Engineer: The target is a TolC family protein from Actinomycetota, possibly one domain of it: MTSDTLIEEINTAYQRLGTAAEDLARADRELTEHVRRVRLDNAETILEARNERTASLYLDGLLDTEEHRRLEDNRARAELDLQYARREVERLHLIVRLLGTHASEGIGG

The starting minibinder is: SDDEEEDEREKMARRQKATRDYLKALKKFLKALKKAKENPGDGEKAPKFQKELAKAKSKAYKAPDRAHDLWMNQ

Backbone model:
Amino acid sequence: MTSDTLIEEINTAYQRLGTAAEDLARADRELTEHVRRVRLDNAETILEARNERTASLYLDGLLDTEEHRRLEDNRARAELDLQYARREVERLHLIVRLLGTHASEGIGG
Amino acid sequence: SDDEEEDEREKMARRQKATRDYLKALKKFLKALKKAKENPGDGEKAPKFQKELAKAKSKAYKAPDRAHDLWMNQ
């Protein structure tokens, strides 16, 4: 692996990390807005509930939909993509550390 | 909502700056490494390039700490 290749790999890894972070932020916003819309559309019933537990169970029922599950799955997938991107950055950083260690040993003679 | 999006943009900008700073320090380290290899330890210029390599290595090891903190604190 050449020096130019290592720099390009690190640059690419951080670009992928940025894309994954943006995708997660978007997925989280979409899920949050969906839940907010469901709450607002059903606010009268939620506010009339006998207690917070009854309101929560009612909301859980409203969110038991294919659309909500899709949004949750989307966020979970984006979160996994971010985890993979983070691991790649960490791997490349360890390679940089190894180069520094071997450089000291190779020329310290 | 608008405030939340601005906060995310500022967060991303700080992350990207830290990444650029790391790549700059890495480039300097790899250049110093090349010069040190081209001027082996018993050469006249070897002490100078060893000093430059040690400085660049220290910066290249230190620079990713900020990038790591900003990206991995989620």

Analyst: All structures and outcomes here are computed, not measured.

Engineer: Is Y22H+L26F+K57E worth making in the binder?

Analyst: Probably not; binding is predicted to fall sharply. Originally, Tyr22 hydrogen-bonds to target His93, Leu26 meets target Ile7 and Val96, and Lys57 hydrogen-bonds to the target's Gly100 backbone and Ser104. The mutant has no reliable placement. Glutamate cannot donate lysine's hydrogen bonds, but any of the mutations could be responsible.

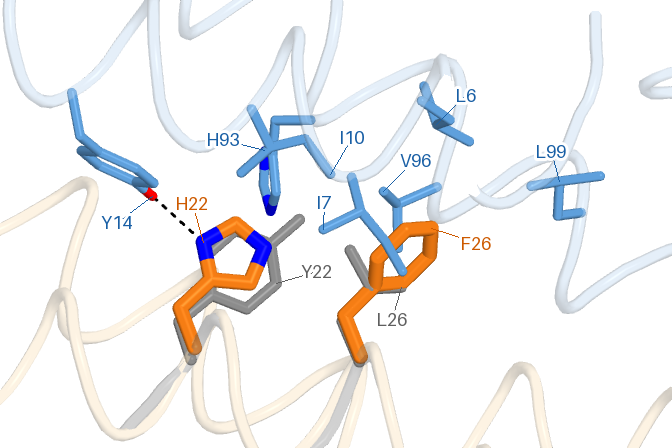
L26F and Y22H near target Ile7, His93 and Val96, with old side chains gray, new ones orange and target residues blue. Here and below, any dashes link polar atoms that lie close in one sampled model; the text follows the consensus of the predictions, so the two can differ.

Engineer: Could Y22D+L30F+A67S weaken the interaction?

Analyst: Yes, weakening is predicted, and the pose becomes uncertain. Tyr22 and Ala67 both lie against target Tyr14, and Leu30 against target Ser3 and Ile7. Aspartate and serine may be too polar for that aromatic neighbor.

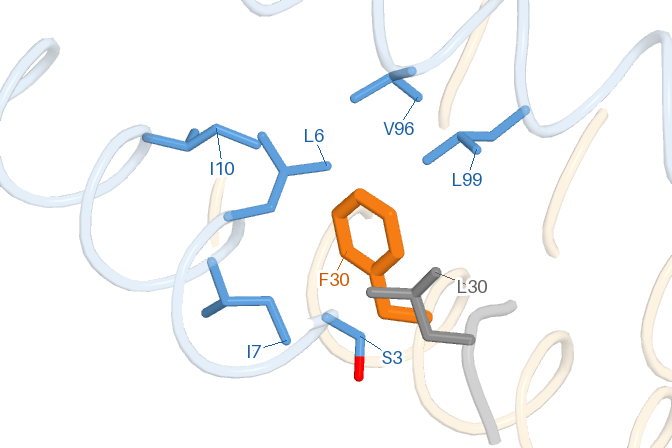
L30F near target Ser3 and Ile7.

Engineer: How does R15E+L30V+L53F stack up against the best design so far?

Analyst: Far behind in predicted binding, with no dependable pose. Arg15 has no steady contact and Leu53 only grazes target Ile107. Valine may fall short of target Ile7, which Leu30 reaches, though that change isn't isolated.

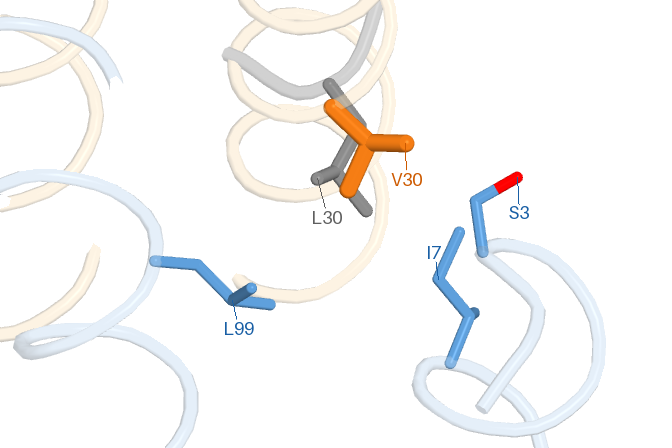
L30V near target Ser3 and Ile7.

Engineer: Suppose L23M+L26R+K37L were introduced. What would happen?

Analyst: Predicted binding weakens greatly, and no clear complex emerges. Leu23 normally rests on target Ile10 and Asn11, while Lys37 is marginal. Arg26 would put a charge between the target's hydrophobic Ile7 and Val96, a plausible cost.

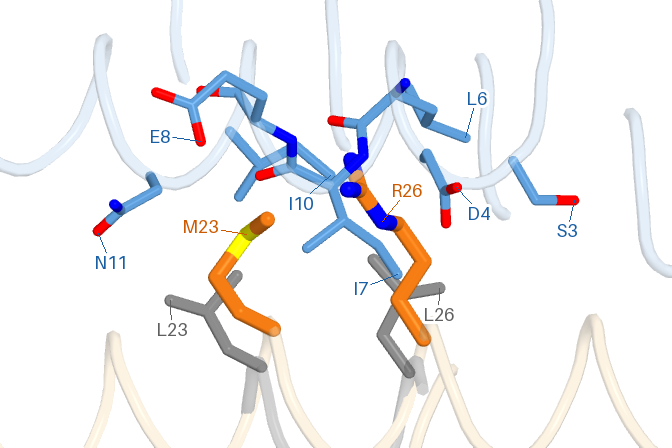
L26R and L23M overlaid on the earlier pose, near target Ile7, Ile10 and Asn11.

Engineer: Is T19V+L26R+M72H worth it?

Analyst: Probably not; a large loss is predicted, again without a settled pose. Thr19 contacts target Tyr14, and Met72, on the second helix, contacts target Arg86 and Val89. The recurrence of L26R adds to the suspicion against a charge there.

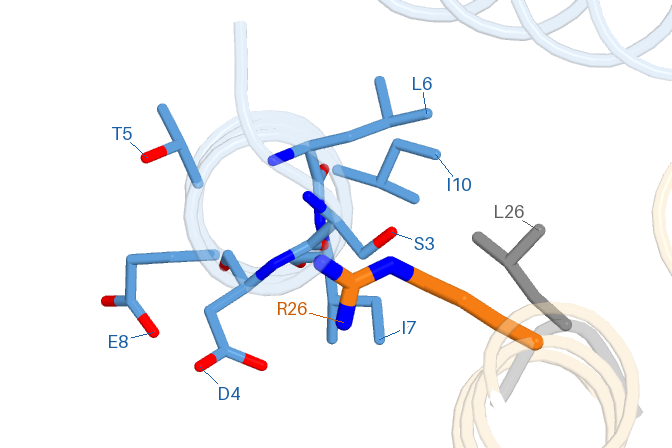
L26R overlaid on the earlier pose, near target Leu6, Ile7 and Ile10.

Engineer: Could L26F+K27F+K57D weaken binding?

Analyst: Yes, severely, the prediction says, leaving the pose unresolved. Leu26 and Lys27 both touch target Ile7, where two rings might crowd. Aspartate also cannot replace Lys57 as a hydrogen-bond donor.

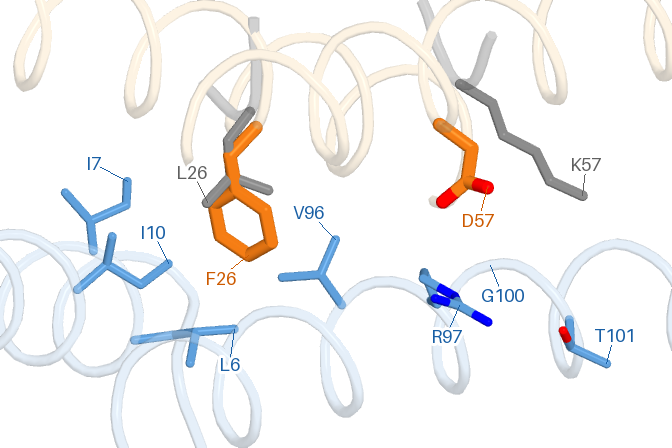
L26F and K57D near target Ile7, Val96 and Gly100.

Engineer: How does E5L+Q16F+K27R compare?

Analyst: It is ahead in predicted binding and becomes the best design so far. Arg27 keeps lysine's contact with target Ile7. Position 5 stays unengaged, while Phe16 brushes target Tyr14, Gln15 and Gly18, where glutamine had no steady contact. Binder Met12 also gains target Gly18 and Glu22. The first helix may sit more snugly, but no single mutation can take the credit.

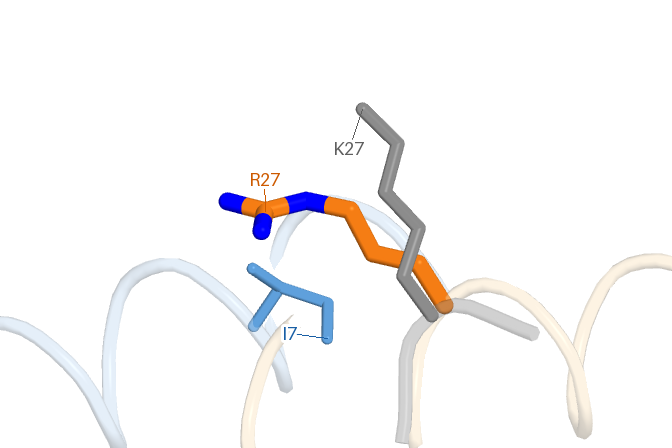
K27R beside target Ile7.

Engineer: Suppose we add F29N+L53V+W71L to that design?

Analyst: Binding is expected to drop steeply, with no trustworthy pose. Phe29 covers target Leu99 and Gly100, Trp71 spans target Tyr14, Leu17 and Gly18, and Leu53 is peripheral. Target glycines leave room for broad rings, which smaller replacements probably cannot fill.

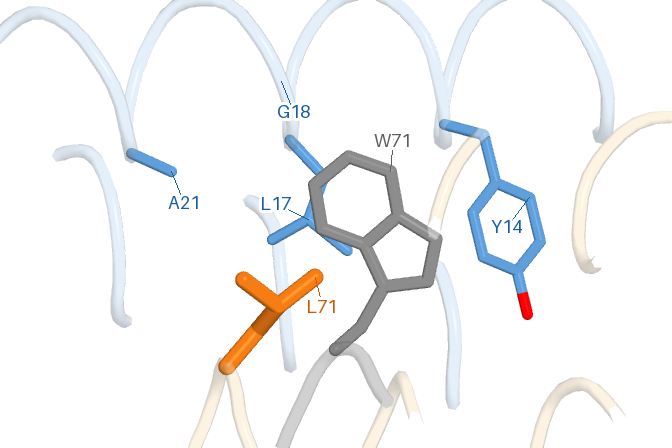
W71L overlaid on the earlier pose, near target Tyr14, Leu17 and Gly18.

Engineer: Would L26Q+F29N+Y61F be worthwhile?

Analyst: Probably not; predicted binding falls heavily and the placement is uncertain. Tyr61 hydrogen-bonds to the target backbone at Arg97 and Thr101, using a hydroxyl that phenylalanine lacks. The other mutations make hydrophobic contact positions polar, so the causes can't be separated.

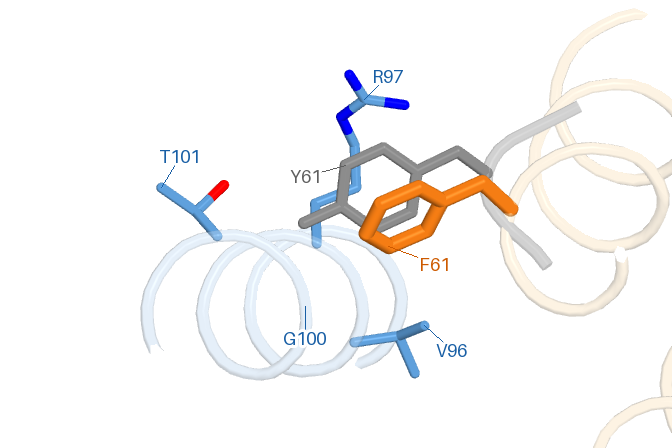
Y61F near target Arg97, Gly100 and Thr101.

Engineer: Could T19Q+L23P+L30F weaken the interaction?

Analyst: Yes, a major loss is predicted, without a credible pose. All three positions face the target's stretch from Ser3 to Tyr14. Proline lacks a backbone NH and could distort the first helix that carries them.

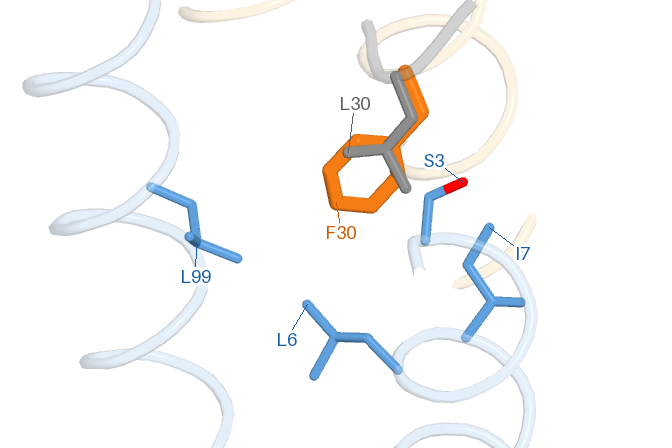
L30F near target Ser3, Ile7 and Leu99.

Engineer: Where does L23Y+F29Y+Q50T stand?

Analyst: Far behind in the prediction, with no firm pose. Gln50 touches target Ile107, and the tyrosines add polar hydroxyls at positions facing target Ile10 and Leu99. Burying those without partners could be costly.

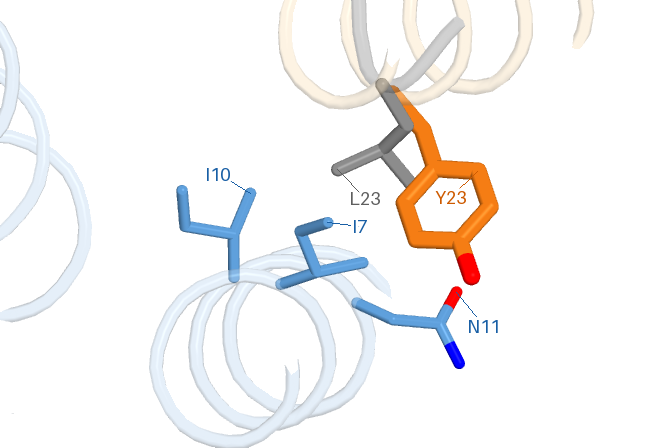
L23Y near target Ile10 and Asn11.

Engineer: What would A36Y+K57S+A67I do?

Analyst: It would probably weaken predicted binding. Tyr36 hydrogen-bonds to the target's Gly106 backbone, where alanine only skimmed Ile107, and Ile67 keeps the contact with target Tyr14. But Ser57 hardly reaches target Gly100 and Ser104, losing lysine's hydrogen bonds, and binder Tyr61 loses its bond to target Arg97. Gains, including a salt bridge from binder Asp65 to that arginine, apparently don't compensate.

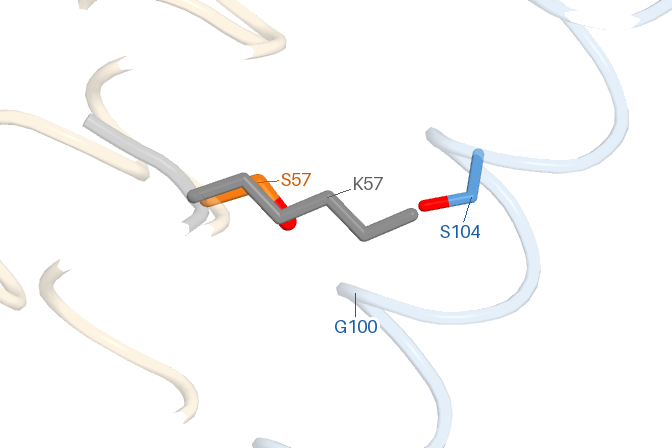
K57S near target Gly100 and Ser104.

Engineer: Is L23F+A36S+M72Q worth trying?

Analyst: Probably not; binding is predicted to fall a long way, with no reliable pose. Ala36 is only at the edge. Phenylalanine may fit poorly against target Ile10 and Asn11, and glutamine offers target Val89 a more polar partner than Met72.

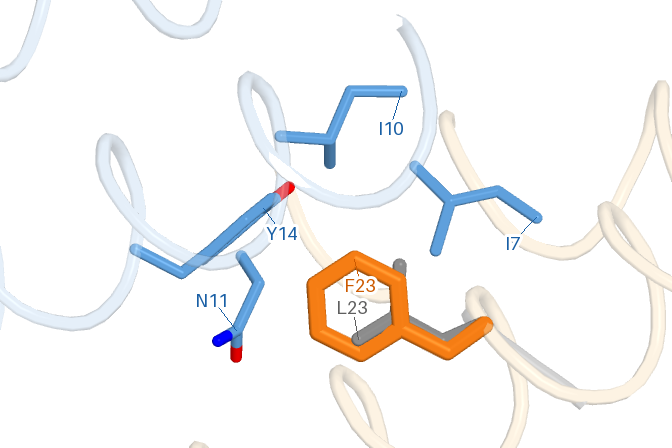
L23F near target Ile10, Asn11 and Tyr14.

Engineer: Could T19K+L23M+F29H weaken binding?

Analyst: Yes, it is expected to weaken greatly, and the pose is unclear. Lysine brings length and charge beside target Tyr14, methionine replaces the branched leucine at target Ile10, and histidine is more polar against target Leu99. Any could contribute.

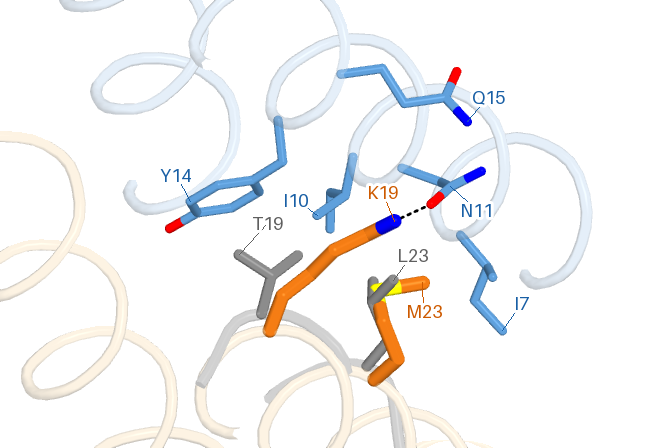
L23M and T19K near target Ile10, Asn11 and Tyr14.

Engineer: How does K59E+P64M+H68R stack up?

Analyst: Far ahead in predicted binding, making it the best design so far. Pro64 touched only target His93, whereas Met64 also reaches Val96 and Arg97. His68 just grazed target Glu90; Arg68 forms a salt bridge with it and lies against target His93. Position 59 stays unengaged. Binder Asp65 pairs with target Arg97 and Met72 gains target Glu90, although Phe29 and Gln50 lose contacts. Fuller packing and complementary charges probably both help.

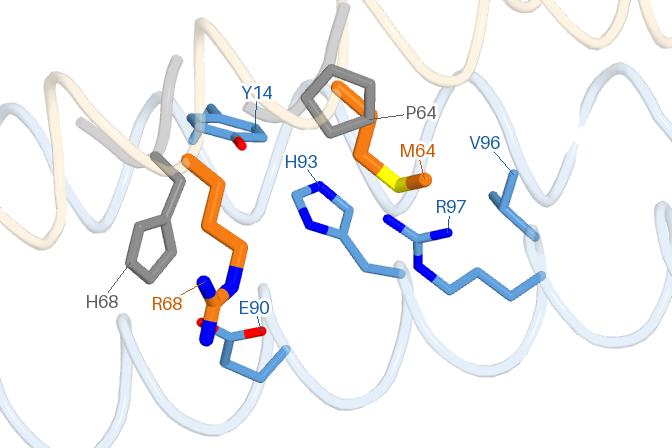
P64M and H68R near target Glu90, His93, Val96 and Arg97.

Engineer: Suppose L23Y+M64L+R68G went into that design?

Analyst: Predicted binding would weaken. Leu64 keeps methionine's partners, but Tyr23 loses target Ile10, retaining only Asn11. Gly68 gives up the salt bridge, and binder Met72 also leaves target Glu90. Those losses seem to outweigh the contacts Phe29 and Gln50 regain.

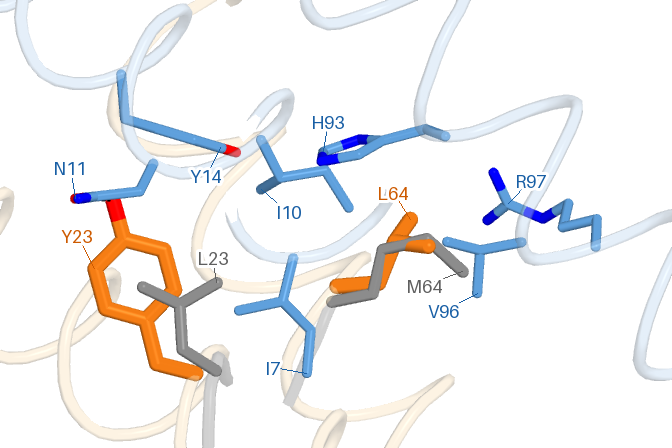
M64L and L23Y near target Ile10, Asn11, His93 and Val96.

Engineer: Is P47E+Q50M+A54E worth it?

Analyst: Not for binding; little change is expected, so the best design so far stays. None of these positions had a steady contact. Met50 now meets target Ile107, as do binder Ala36 and Lys37, while Glu54 brushes target Ser104 and Glu47 stays clear. These edge contacts seem to add little.

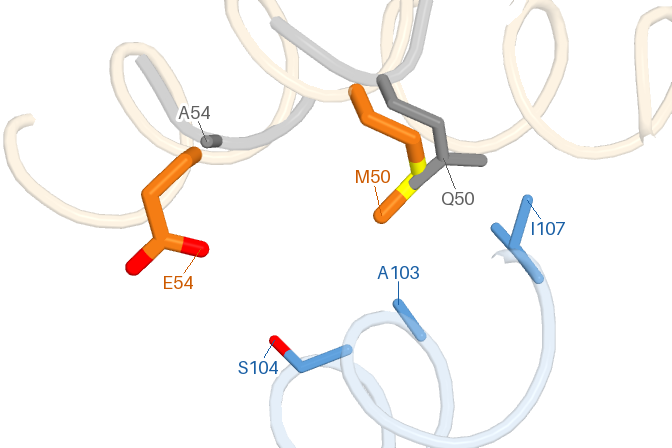
Q50M and A54E near target Ser104 and Ile107.

Engineer: Could D3E+P47E+Q50M weaken the interaction?

Analyst: Unlikely; predicted binding stays similar, and the mutations aren't kept. Positions 3 and 47 remain unengaged. Met50 again reaches target Ile107, and binder Leu5 meets target Arg29, without evident benefit.

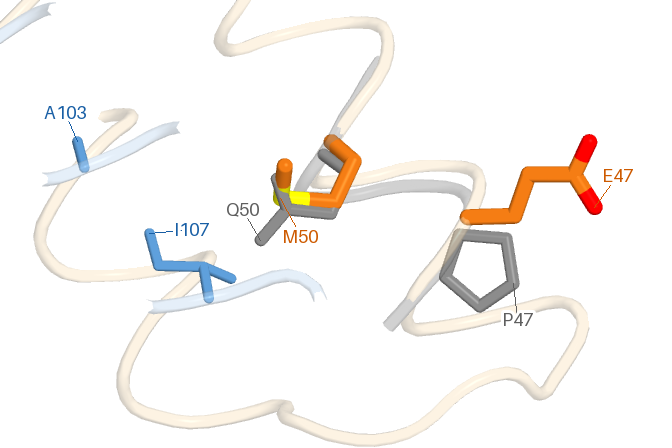
Q50M and P47E with target Ala103 and Ile107.

Engineer: Which design comes out best overall?

Analyst: The one carrying E5L+Q16F+K27R and K59E+P64M+H68R, with a confidently modelled interface and far better predicted binding than the start: SDDELEDEREKMARRFKATRDYLKALRKFLKALKKAKENPGDGEKAPKFQKELAKAKSEAYKAMDRARDLWMNQ

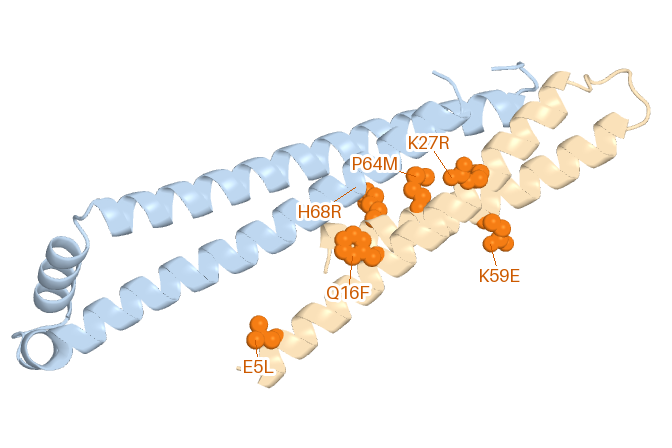
The final complex, with the target pale blue, the binder pale orange and side chains that differ from the start as orange spheres.

Engineer: What does this target want from a binder?

Analyst: The predictions favor a largely hydrophobic first helix: Leu23, Leu26 and Leu30 along target Ile7 and Ile10, with Thr19 and Tyr22 against target Tyr14. On the second helix, they favor Trp71 over target Gly18 and a sizeable nonpolar residue at 64, such as methionine, against target His93 and Val96. Lys57 and Tyr61 supply hydrogen bonds to the target backbone, while Arg68 and Asp65 complement target Glu90 and Arg97.

They disfavor charged, polar or aromatic replacements for those leucines, proline at 23, polar replacements for Phe29, and shortening residues 57, 68 or 71. Extra contact with target Ile107 appears to offer little. Since mutations always came in groups, each single-position preference remains an inference.